# Editing a minibinder against an HTH hxlR-type domain-containing protein

The target was an HTH hxlR-type domain-containing protein from Flavobacteriaceae.

Target sequence: MFILKNVDIQYFSICQYCLFLQSKKLLMKENNENKYTEIQSVLDAIEVIGGKWKFPIIYSLCDHTKRFKELENELKGISPKALSNALKDLEMNGLIHREVFPTVPVTVEYSLTPYGKDLKPVLSALQEWGKKHREKIVESCKEKN

Starting binder: SERRIEKVLKLKEIAVEKYKTINNKILEEGKKNGLSVEETLSKLEKVFKIFTRIARKLFSIYTKLKDELNQ

All structures and effects on binding described here were computed, not measured in a laboratory.

## E13M+R56Y+F59E

Binder E13, in helix 1, grazed target Y11. In helix 2, R56 paired with target D89 and touched M92, while F59 lay against target I9, F12, E91 and M92. When these edits were modelled, binding worsened. No reliable pose emerged, plausibly because a salt bridge was removed and a charge entered a largely nonpolar patch.

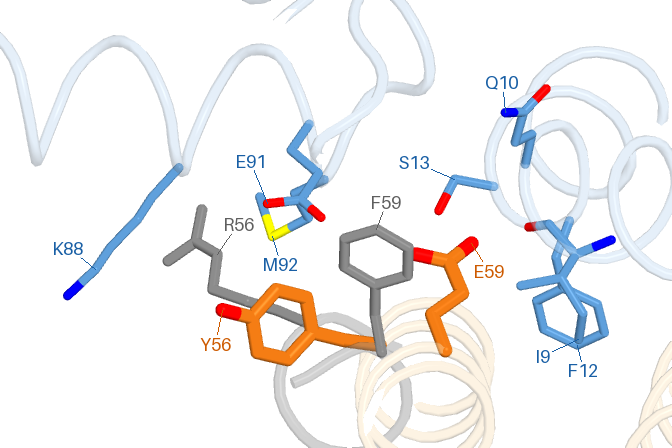
F59E and R56Y near target I9, F12, E91 and M92, with old side chains gray, new ones orange and target residues blue. Throughout, dashed lines are the polar contacts of just the one model drawn; the text follows the consensus of the predictions, so the two can differ.

## K31Y+E45F

Binder K31, in helix 1, formed a salt bridge with target E30; E45, in helix 2, rested on target F20. The edited binder was predicted to bind less strongly. Its placement became uncertain, perhaps because both positions suit charged side chains better than rings.

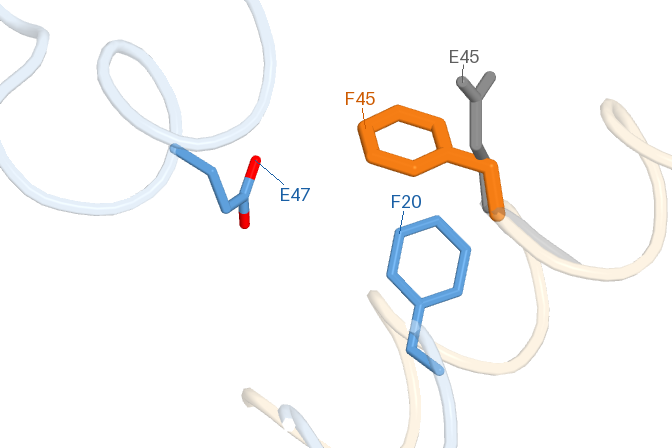
E45F beside target F20 and E47.

## L9V+Y19F

In helix 1, binder L9 touched target F12, and Y19 touched target Q16 and L19. The predicted verdict was essentially no change, and the parent sequence stayed. V9 met target V7 instead, while F19 added target F20, suggesting that the tyrosine hydroxyl was dispensable.

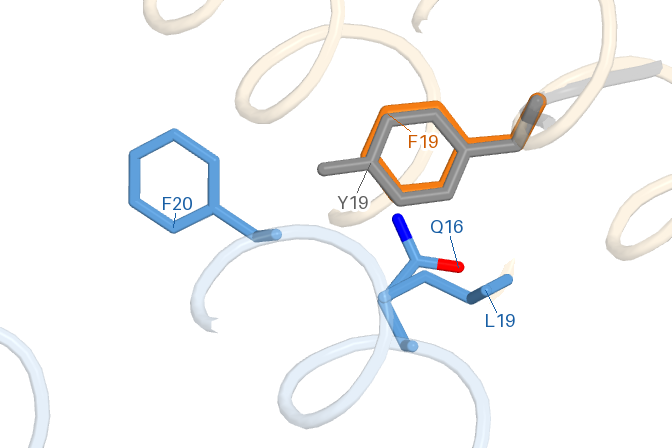
Y19F beside target Q16, L19 and F20.

## F48Y+T63E

In helix 2, binder F48 sat among target Q16, Y17, F20 and E47, while T63 brushed target R98. According to the structural model, these edits greatly increased binding, and the mutant became the parent sequence.

Y48 kept the ring's contacts and hydrogen-bonded to target E47. E63 formed a salt bridge with target R98, despite the like charge of target E91 nearby. Binder L44 gained target F20, while binder T52 lost its hydrogen bond to target Q16. Either new polar pairing, or both, could explain the gain.

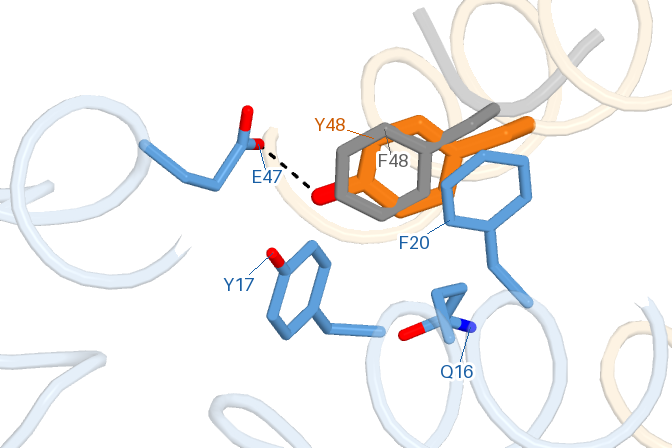
F48Y among target Q16, Y17, F20 and E47.

## L44Y+Y48K

Binder L44 lay against target F20 and S23, beside the site filled by binder Y48. Here, computed binding worsened sharply, with no dependable pose. Lysine could in principle pair with target E47 but lacks a flat packing face, and tyrosine may have crowded position 44.

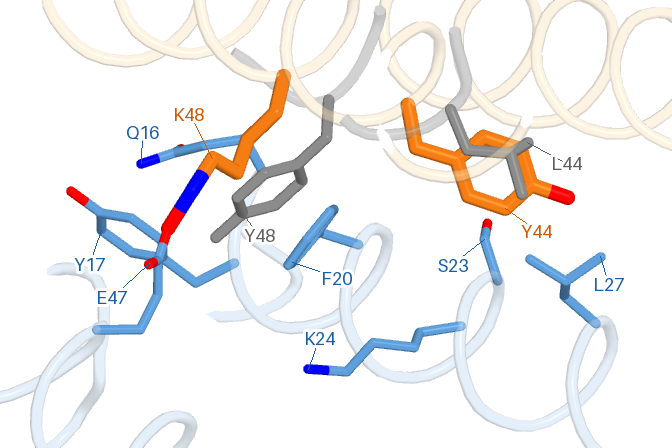
Y48K and L44Y near target Y17, F20, S23 and E47.

## K31R+F51H+L58M

Binder K31 paired with target E30; in helix 2, F51 skimmed target Q16 and L58 contacted target F12. This mutant was predicted to bind about as strongly and was not retained. R31 preserved the salt bridge, while H51 and M58 touched their partners lightly. Keeping the positive charge probably helped.

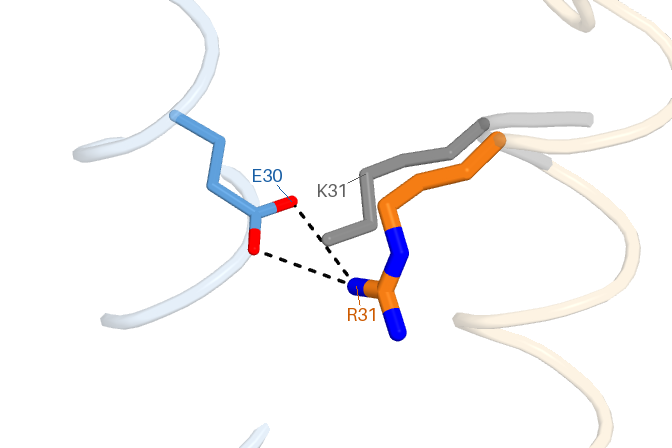
K31R beside target E30.

## E63D+D67E

Binder E63 and D67 both formed salt bridges with target R98. The predicted verdict was severe impairment, and the binder could not be placed reliably. Both charges were conserved, so side-chain reach may matter here.

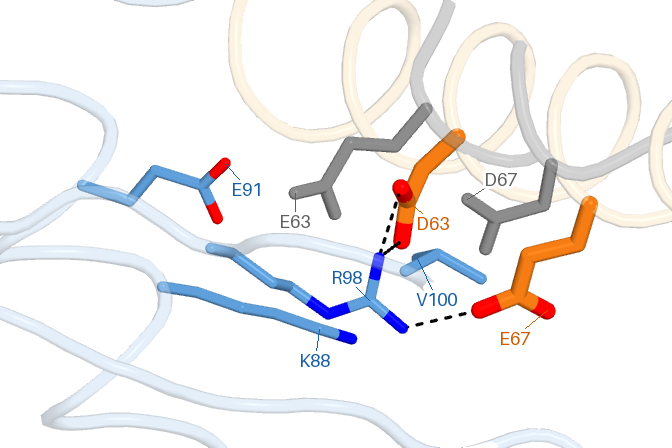
E63D and D67E near target K88, E91, R98 and V100.

## A55E+E63R

Binder A55, in helix 2, lightly touched target F12, Q16 and M92; E63 paired with target R98. According to the model, the edits decreased binding. E55 packed more fully and hydrogen-bonded to the target S13 backbone. R63 paired with target E91 but approached positive K88 and R98, so repulsion may have outweighed the added contacts.

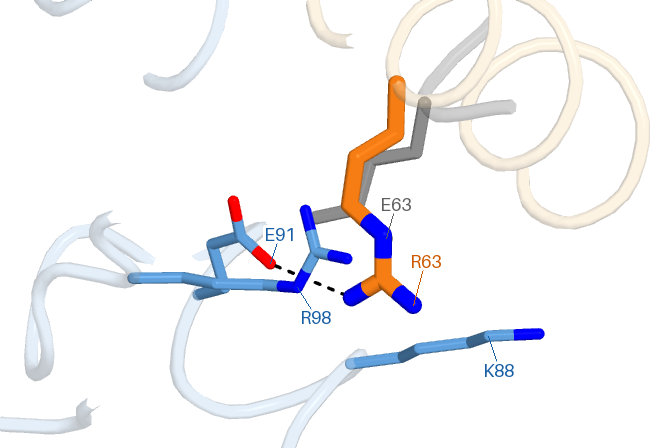
E63R among target K88, E91 and R98.

## Y48F+E63Y

Binder Y48 hydrogen-bonded to target E47, and E63 paired with target R98. Modelled binding worsened greatly, leaving no trustworthy pose. Both polar pairings were removed, but the starting binder had docked with F48, so the missing hydroxyl alone seemed an insufficient explanation.

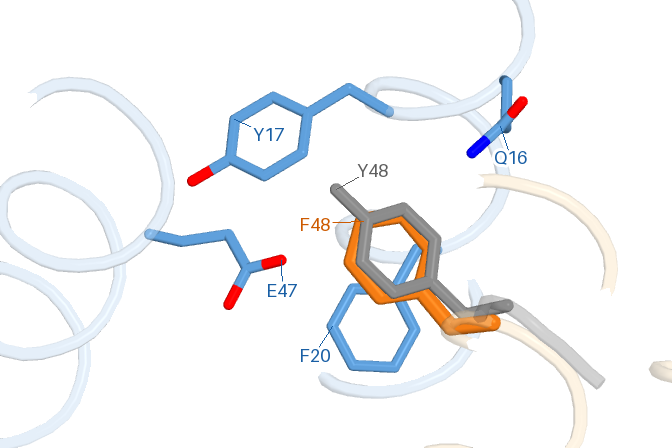
Y48F among target Q16, Y17, F20 and E47.

## Y19N+L27T

In helix 1, binder Y19 contacted target Q16 and L19, and binder L27 contacted target S23 and L27. The mutant was predicted to bind far less strongly. Its pose was unresolved, possibly because both shorter side chains fell short of their partners and favor helices less.

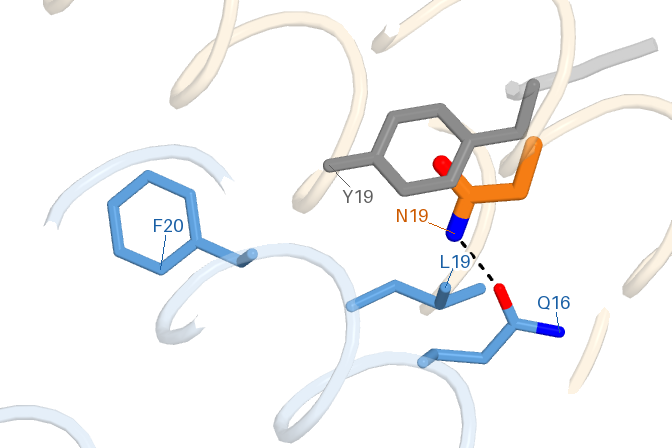
Y19N beside target Q16, L19 and F20.

## A55H+R56N

Binder A55 sat at the edge of target F12, Q16 and M92, while R56 paired with target D89. The computed verdict was strong impairment, without a credible pose. Histidine may have been too bulky, and neutral asparagine could not preserve the salt bridge.

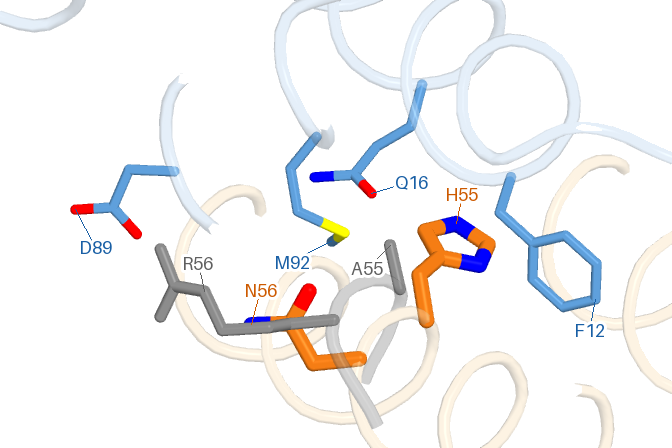
A55H and R56N near target F12, Q16, D89 and M92.

## E45R+Q71E

Binder E45 rested on target F20, and terminal Q71 grazed target V106. According to the model, these edits greatly decreased binding. No reliable complex resulted. Arginine might have been repelled by nearby target K24, but the known contacts did not settle the cause.

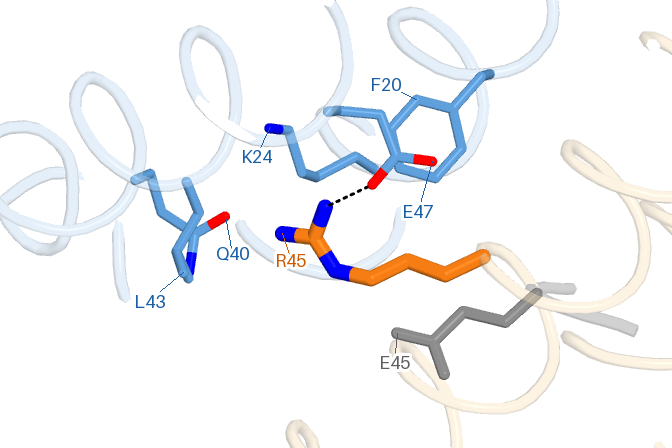
E45R near target F20, K24 and E47.

## E13I+Y48S

Binder E13 had only slight contact with target Y11, whereas Y48 filled the site beside target F20 and E47. Predicted binding worsened sharply, and the pose became uncertain. Loss of the ring was the likelier cause, since serine offers a hydroxyl without tyrosine's reach or surface.

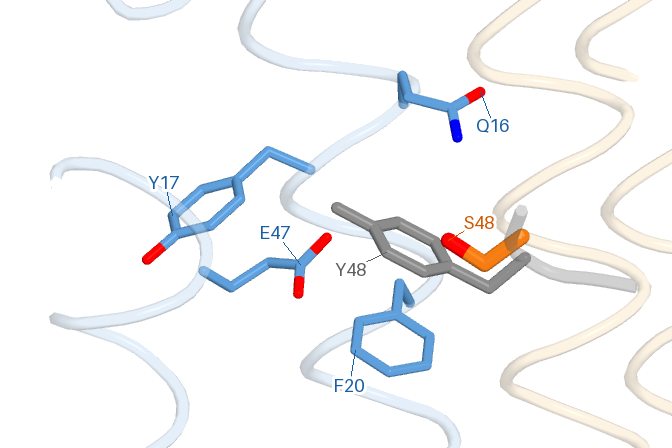
Y48S among target Q16, Y17, F20 and E47.

## T52K+S60T

In helix 2, binder T52 brushed target Q16, and S60 hydrogen-bonded to target K88. The edited binder was predicted to bind more strongly and became the parent sequence.

K52 formed a salt bridge with target E47, and T60 packed against target K88 in place of the hydrogen bond. Binder R56 also reached target N85, and binder E63 paired with target K88. Better charge matching probably contributed, though neither edit was tested alone.

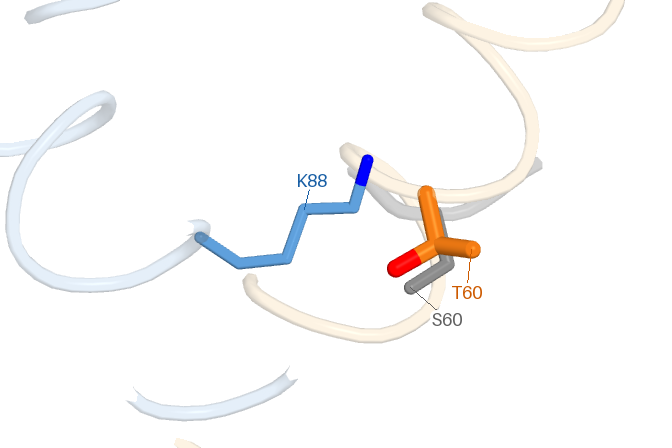
S60T beside target K88.

## Y19F+E45D

Binder Y19 touched target Q16 and L19, and E45 touched target F20. The predicted verdict was impairment. F19 added contact with target F20, but D45 scarcely reached that ring and binder L41 lost it. Because Y19F had been tolerated earlier, the shorter acid was the likelier cause.

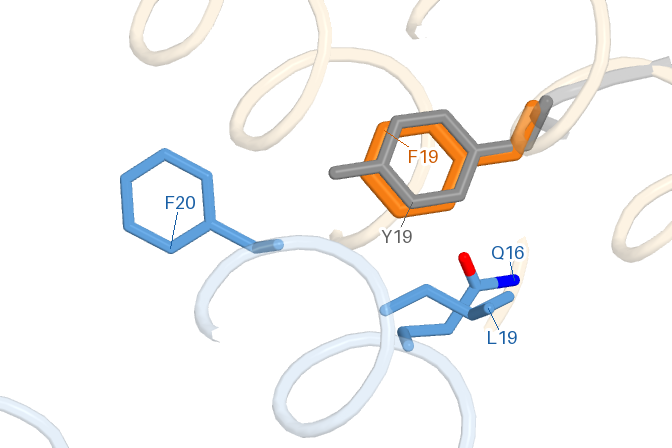
Y19F beside target Q16, L19 and F20.

## V16F+K66Y

Binder V16, in helix 1, contacted target C15; K66, in helix 2, had no steady partner. According to the model, the edits decreased binding. F16 added target F12 and Q16, Y66 reached target F2, and the binder F51 backbone hydrogen-bonded to target Q16. However, binder N23, L27 and L41 lost packing against target S23, L27 and F20, respectively, suggesting that added bulk shifted the helices.

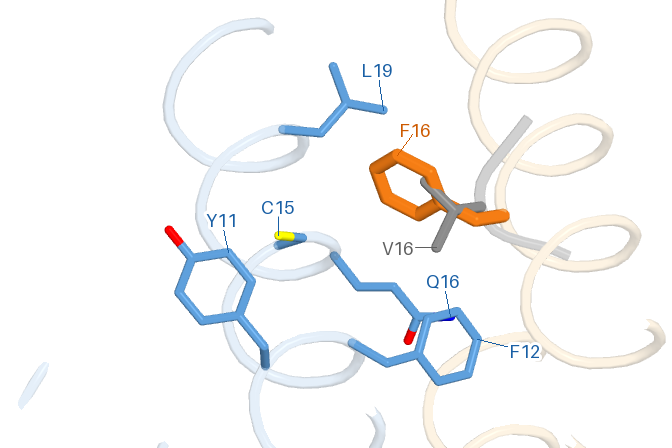
V16F near target F12, C15 and Q16.

## V16Y+E45Q

Binder V16 touched target C15, and E45 touched target F20. Computed binding worsened greatly. Y16 added target Q16 and Q45 kept target F20, but binder N23, L27 and L41 lost the same packing as before. The repetition suggested that a ring at position 16 wedges the surfaces apart.

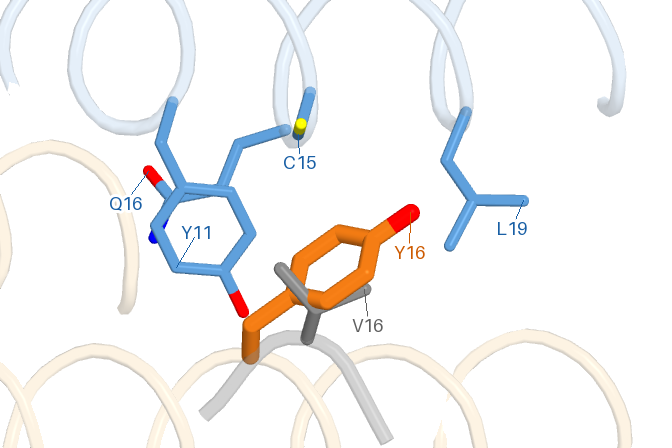
V16Y near target Y11, C15, Q16 and L19.

## Y19Q+N24M+A55G

Binder Y19 lay against target Q16 and L19, N24 in helix 1 had no steady partner, and A55 grazed target F12, Q16 and M92. This mutant was predicted to bind more strongly and became the parent sequence.

Q19 kept the packing and hydrogen-bonded to the target Q16 backbone, a reach that the shorter asparagine may have lacked. M24 remained without a partner, and G55 lightly touched target F12 and M92. The new hydrogen bond was a plausible contributor, but no edit was isolated.

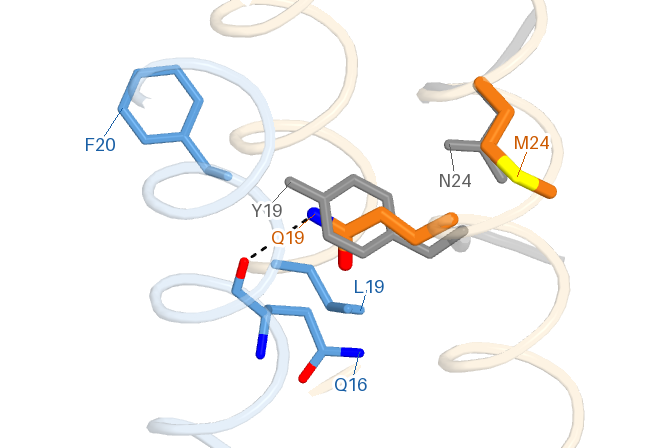
Y19Q and N24M, with target Q16, L19 and F20.

## R3K+L58D

Binder R3, in helix 1, made no lasting target contact, while L58 packed against target F12. The predicted verdict was severe impairment, with no dependable pose. Methionine had been tolerated at position 58, so a short, charged side chain beside the ring was the likelier problem.

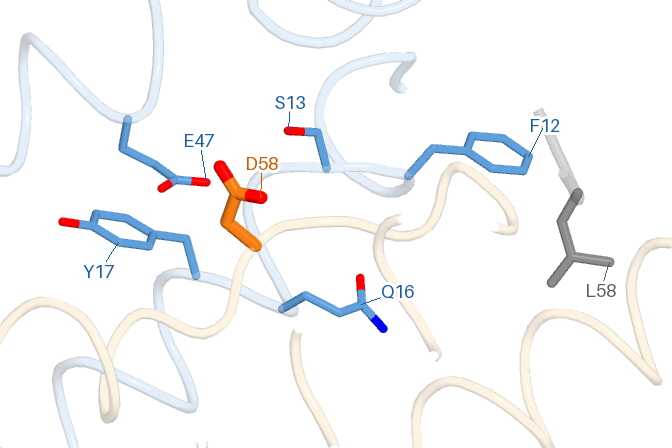
L58D laid onto the earlier design's pose, near target F12, S13 and Q16.

## The resulting design

The best design carried Y19Q+N24M+F48Y+T52K+A55G+S60T+T63E. It was predicted to bind far better than the starting binder, with a confidently modelled interface.

Final binder: SERRIEKVLKLKEIAVEKQKTINMKILEEGKKNGLSVEETLSKLEKVYKIFKRIGRKLFTIYEKLKDELNQ

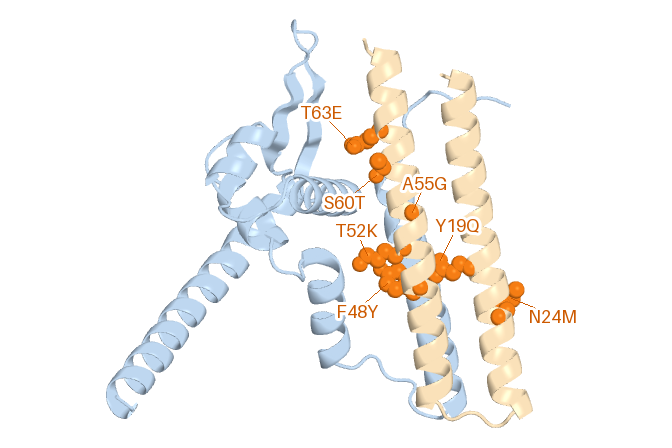
The final complex, with the target pale blue, the binder pale orange and changed side chains as orange spheres.

## What this target wants from a binder

The predictions favored nonpolar packing along the target's helical face. Binder L9, L58, F59 and Y62 surrounded target F12; L41, L44 and Y48 covered target F20; and L27 and V37 met target L27. Position 48 suited an aromatic ring, with tyrosine also bonding to target E47.

Around this packing, the predictions favored matched charges: positive binder residues at 31, 52 and 56 facing target E30, E47 and D89, and binder E63 and D67 facing target R98. The best design also kept glutamate at 45, glutamine at 19 and small residues at 16 and 55.

Because edits came in groups, individual assignments remained inferences. The predictions argued against rings at binder position 16, acids at 58 or 59, losing the ring at 48, and shortening or reversing the acid at 45 or 63. Added local contacts were a poor guide when packing elsewhere was lost.